# Nanobody contacts on the strands of citrate lyase acyl carrier protein

A surface of β-strands and loops, rich in charged and polar side chains, poses a chemical problem: a binder must displace water and compensate for the hydrogen bonds that water provided. Here a 119-residue nanobody faces such a site on bacterial citrate lyase acyl carrier protein. All structures and binding effects described are computed, not measured.

Target sequence: MEIVKDAVAGTLESSDALVRIGPSPEPGLHLTLESVVQAQFGEAIEHLARVTLAQLGITQAQIAIDDKGALECVLRARVQAAALRAAGKEPSEWSLPG

Starting nanobody: EVQLVESGGGLVQPGGSLRLSCAASGFSSYFYWMSWVRQAPGKGLEWIGRISAGGRLNYNPSLKSLVTISRDNSKNTLYLQMNSLRAEDTATYYCARSEKGGPGDEDIWGQGTTVTVSS

Numbering is sequential along each chain and follows no antibody scheme. Substitutions are always in the binder, and each candidate is compared with the baseline, the best design up to that point.

## 1. G26Y, W33V and S52D

In CDR1, Gly26 grazes target Pro25, and Trp33 rests against target Thr32 and Glu34. Ser52 in CDR2 hydrogen-bonds to that glutamate. The candidate scores far below the baseline and is dropped. It has no reliable modelled placement. Aspartate may repel Glu34, but the three effects cannot be separated.

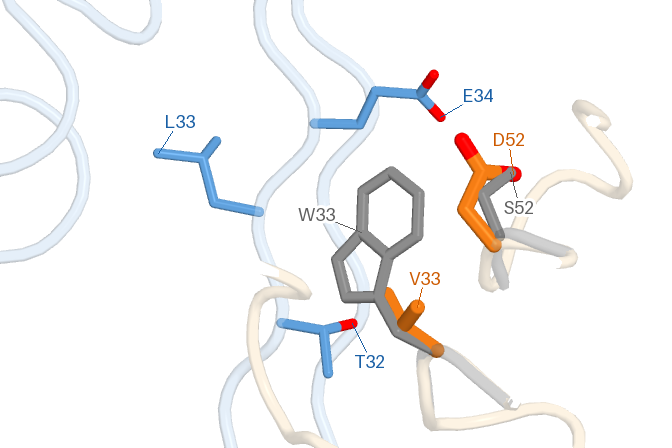
W33V and S52D overlaid on the earlier pose near target Thr32, Leu33 and Glu34, with old side chains gray, new ones orange and target residues blue. Each close-up shows one of several predicted models, with close polar atoms joined by dashes; only those that persist from model to model count as bonds in the text.

## 2. S52G

This substitution removes the hydroxyl that bonds to target Glu34. It is predicted to impair binding, so serine stays. The complex becomes uncertain, plausibly because the bond is lost or glycine loosens CDR2.

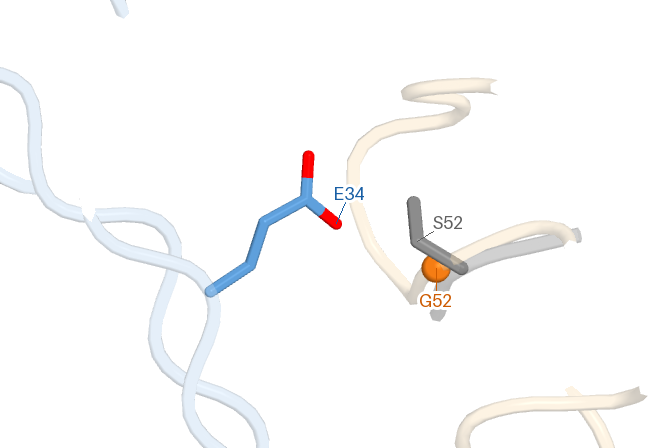
S52G beside target Glu34.

## 3. W33F

Phenylalanine replaces the larger tryptophan lying against target Thr32 and Glu34. The candidate is superior by the score and becomes the baseline. Phe33 keeps the Thr32 contact, while binder Glu99 loses its own contact with that threonine. A smaller ring may fit more comfortably, though no added contact explains the gain.

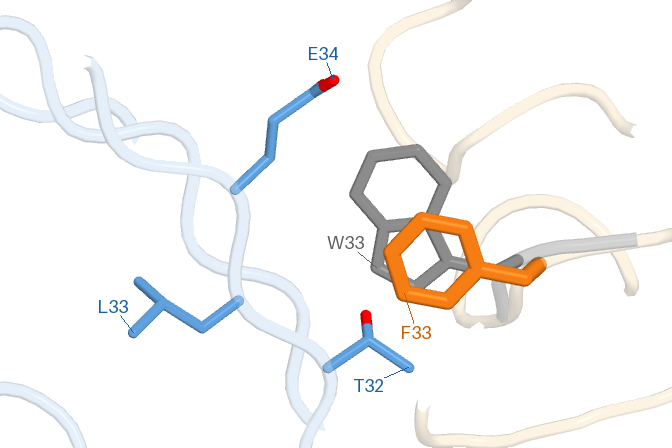
W33F with target Thr32, Leu33 and Glu34.

## 4. S98K

Ser98 in CDR3, which only brushes target Thr32, becomes lysine. The substitution is predicted to be harmful and is discarded. Lys98 makes equally little contact, and binder Lys100 now lies near target Arg50, suggesting repulsion between positive charges.

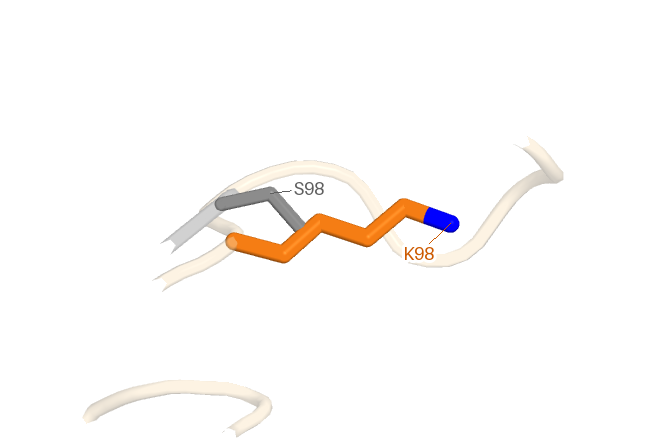
S98K, with no target residue close enough to draw.

## 5. F31I

Phe31 in CDR1 nestles among target Asp6, Arg20, Ile21, Gly22, Gln62 and Ile63, with a backbone hydrogen bond to target Thr32. Isoleucine here scores far below the baseline. No dependable complex emerges, probably because a short, branched side chain cannot cover the same surface as a flat ring.

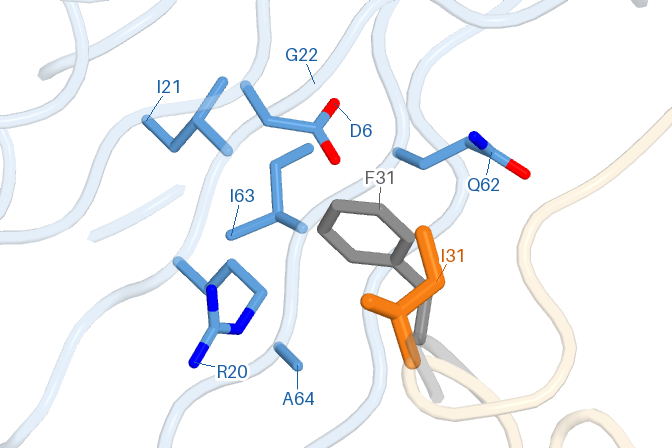
F31I overlaid on the earlier pose, among target residues including Arg20, Ile21, Gln62 and Ile63.

## 6. F31L

Leucine, which branches farther from the backbone, replaces the same ring between the target's Arg20 and Gln62 strands. It is predicted to impair binding severely, and Phe31 stays. Placement is again unresolved, suggesting that hydrophobicity without the ring's size and shape is insufficient.

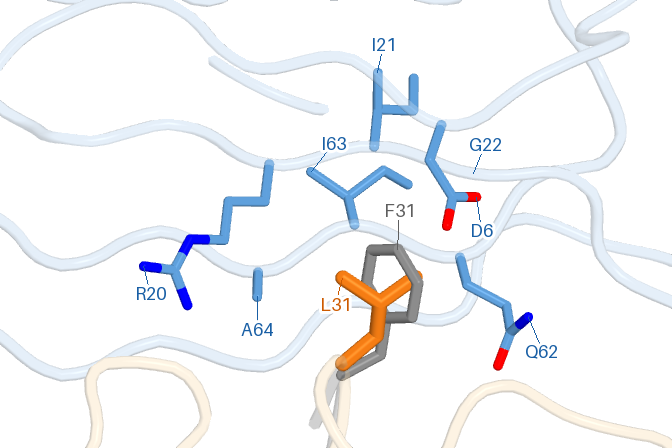
F31L among target residues including Arg20, Ile21, Gln62 and Ile63.

## 7. Y32K, S52K and S98A

Tyr32 in CDR1 contacts target His30 and Thr32 and hydrogen-bonds to Gln62. Binder Ser52 bonds to target Glu34, while Ser98 skims the target threonine. Replacing all three is far inferior by the score, and none is kept. Without a trustworthy structure, the loss of a ring and two hydroxyls is only a possible cause.

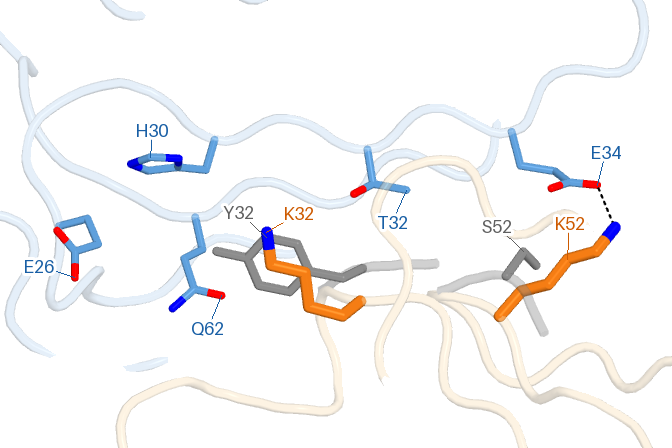
Y32K and S52K near target His30, Thr32, Glu34 and Gln62.

## 8. F31L, Y32F and G54L

This candidate removes Phe31's extensively contacting ring and the Tyr32 hydroxyl facing target Gln62, and enlarges CDR2's Gly54, which just reaches target Asp66. It scores far below the baseline and is set aside. Its orientation is uncertain. F31L alone could account for that, leaving the other substitutions unjudged.

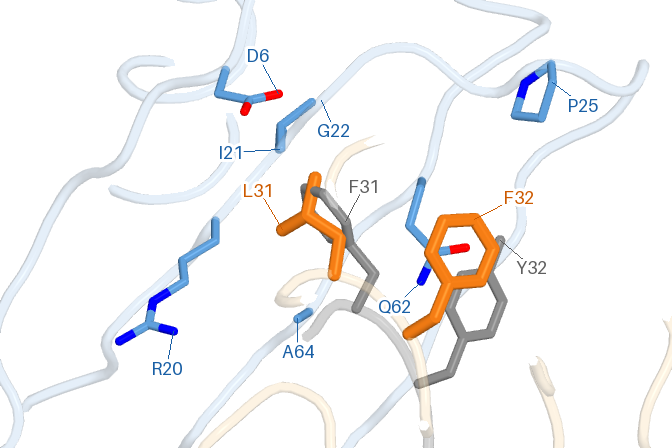
F31L and Y32F near target Arg20, Ile21, Pro25 and Gln62.

## 9. Y30S

Tyr30 in CDR1 hydrogen-bonds to target Asp6 and leans on Arg20. Serine is predicted to improve binding and is carried forward. Ser30 makes a backbone hydrogen bond to Arg20, while binder Phe31 loses contact with target Gly22. Reduced bulk may let the loop settle more favorably.

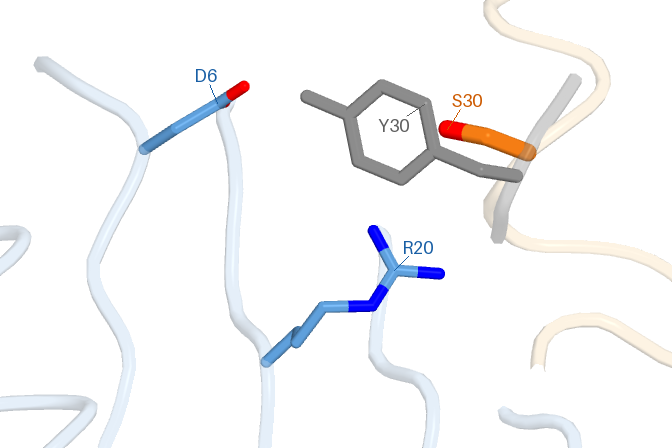
Y30S with target Asp6 and Arg20.

## 10. G26I, F31D and F33I

Three CDR1 residues change: Gly26 at the fringe of target Pro25, Phe31 against the target's Ile21 and Ile63 patch, and Phe33 on target Thr32. The combination is predicted to be very harmful and is dropped. No clear binding mode remains. Burying aspartate in place of Phe31 is a likely cost, though it is not isolated.

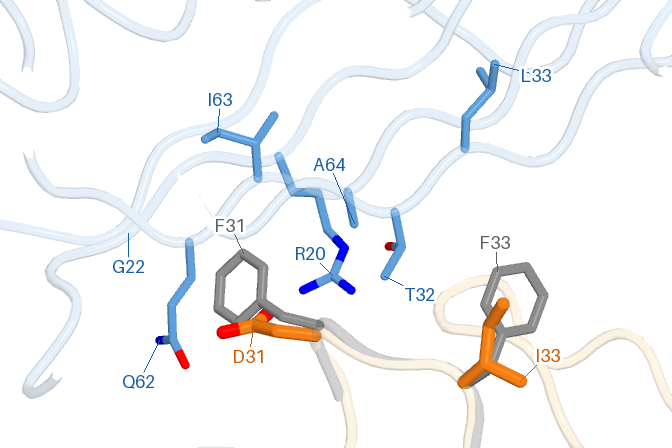
F31D and F33I overlaid on the earlier pose near target Arg20, Thr32, Gln62 and Ile63.

## 11. S52R

Arginine replaces the serine bonded to target Glu34, offering a complementary charge. The candidate is far inferior by the score, so Ser52 remains. The nanobody cannot be placed reliably. Together with S52G, this suggests a tight space suited to a small hydrogen-bonding group.

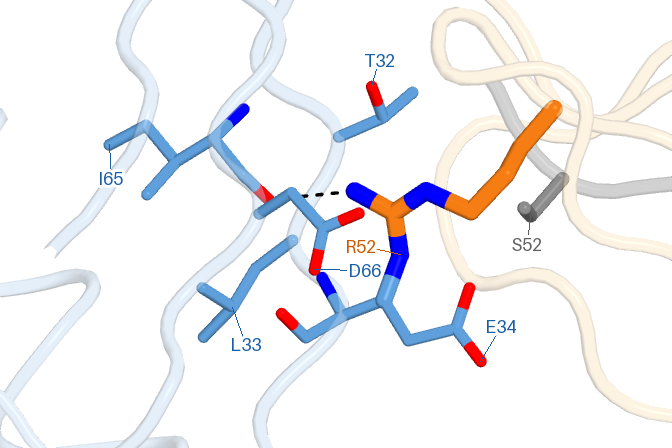
S52R near target Thr32, Glu34, Ile65 and Asp66.

## 12. S30N, Y32A and E99D

Ser30 has a backbone bond to target Arg20, Tyr32 lies against target His30, Thr32 and Gln62, and CDR3's Glu99 hydrogen-bonds to that histidine. Changing them together scores far below the baseline, which stands. The geometry is unresolved. Shortening both binder side chains around His30 may contribute.

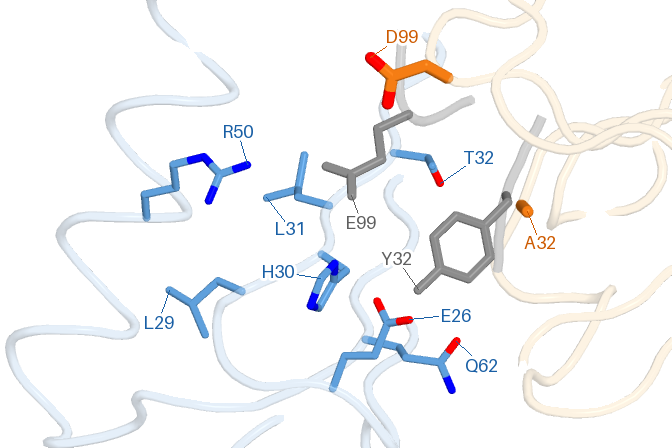
E99D and Y32A near target His30, Thr32, Arg50 and Gln62.

## 13. F33Y, G54S and K100G

Phe33 contacts target Thr32, Gly54 grazes target Asp66, and Lys100 in CDR3 forms a salt bridge with target Glu46. The set is predicted to impair binding and is not adopted. Tyr33 retains its contact and bonds to the backbone of target Leu33, and Ser54 bonds to target Glu34. Gly100 has no lasting contact, so the lost salt bridge may outweigh these additions.

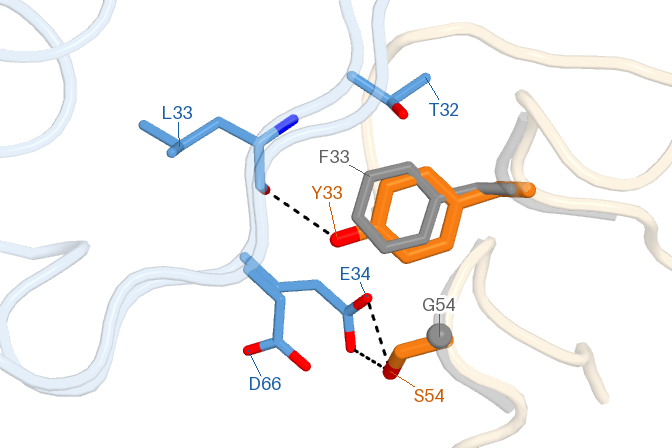
F33Y and G54S with target Thr32, Leu33, Glu34 and Asp66.

## 14. F33I

Isoleucine replaces the ring resting on target Thr32. This candidate scores below the baseline, and Phe33 stays. Ile33 hardly reaches the threonine, a loss apparently not offset by a new backbone hydrogen bond from binder Ala53 to target Arg20.

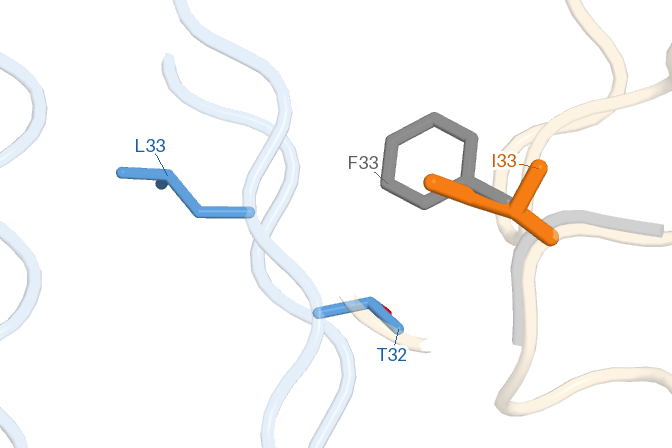
F33I beside target Thr32 and Leu33.

## 15. S29I, G54S and D105T

Ser29 in CDR1 and Asp105 in CDR3 have no persistent target contacts, while Gly54 brushes target Asp66. The candidate is superior by the score, and all three substitutions enter the baseline.

Ser54 bonds to target Glu34 through both backbone and side chain, whereas Ile29 and Thr105 remain unengaged. Binder Ser28 gains a backbone bond to target Gln62, and binder Arg56 loses its packing against Glu34. The Ser54 bonds are a plausible benefit, but they also occur in candidate 13, and no variant isolates them.

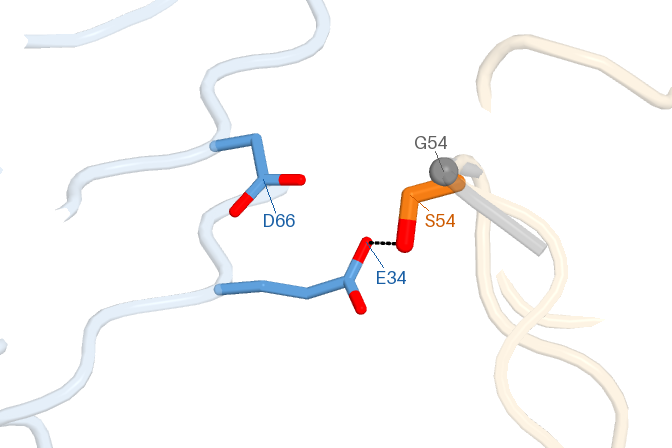
G54S with target Glu34 and Asp66.

## 16. E99Y

Glu99 lies against target His30 and hydrogen-bonds to it. Tyrosine is predicted to be harmless, scoring about the same, and the baseline keeps glutamate. Tyr99 reproduces both interactions, suggesting that a negative charge is not required here.

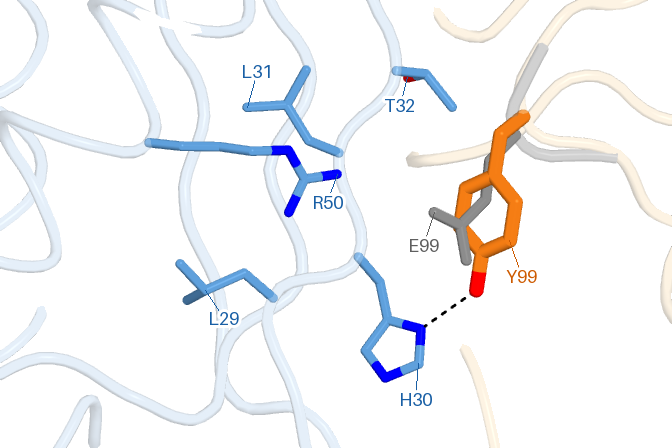
E99Y near target Leu29, His30, Thr32 and Arg50.

## 17. F33V

Phe33, which now contacts both Thr32 and Glu34 of the target, becomes valine. The result is inferior by the score and is not retained. Val33 only skims Thr32, and binder Arg56 loses its salt bridge with target Asp66. Like isoleucine, valine probably lacks the necessary reach.

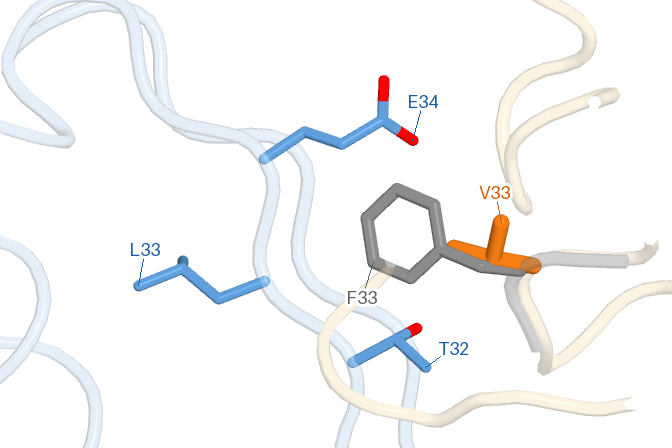
F33V with target Thr32, Leu33 and Glu34.

## The resulting design

Candidate 15 is the best overall. It carries S29I, Y30S, W33F, G54S and D105T, scores far above the starting nanobody, and has a confidently predicted interface.

Final sequence: EVQLVESGGGLVQPGGSLRLSCAASGFSISFYFMSWVRQAPGKGLEWIGRISASGRLNYNPSLKSLVTISRDNSKNTLYLQMNSLRAEDTATYYCARSEKGGPGTEDIWGQGTTVTVSS

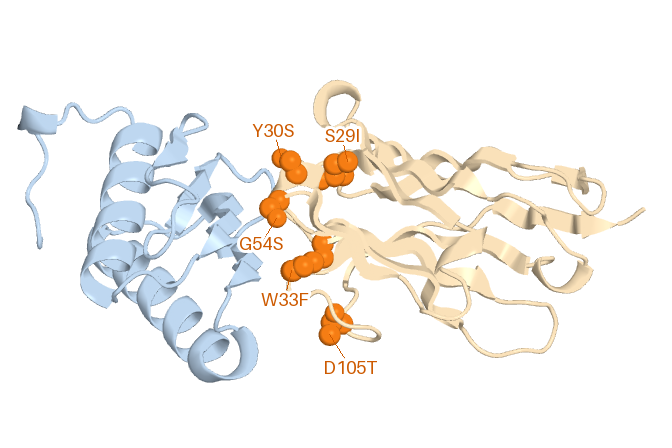
The whole final complex, with the target pale blue, the binder pale orange and side chains that differ from the start as orange spheres.

## What this target wants from a binder

The predictions favor an aromatic core in CDR1. Phe31 covers target Arg20, Ile21 and Gln62 through Ala64, and neither leucine nor isoleucine can stand in for it. Over target Thr32, Phe33 is preferred to tryptophan and to branched aliphatic residues. Tyr32 engages target His30 and Gln62, although it is never varied alone. At binder position 30, serine is favored over tyrosine.

Around target Glu34, the predictions favor small hydroxyl side chains: Ser52 and, less certainly, Ser54. Modelled salt bridges flank the core, joining binder Arg56 to target Glu34 and Asp66, binder Arg97 to target Glu26, and binder Lys100 to target Glu46. Binder position 99 accepts glutamate or tyrosine as a partner for target His30.

The changes to avoid, by these predictions, are removing the binder's rings at positions 31 and 33, stripping or greatly enlarging the side chain at 52, and introducing lysine at 98.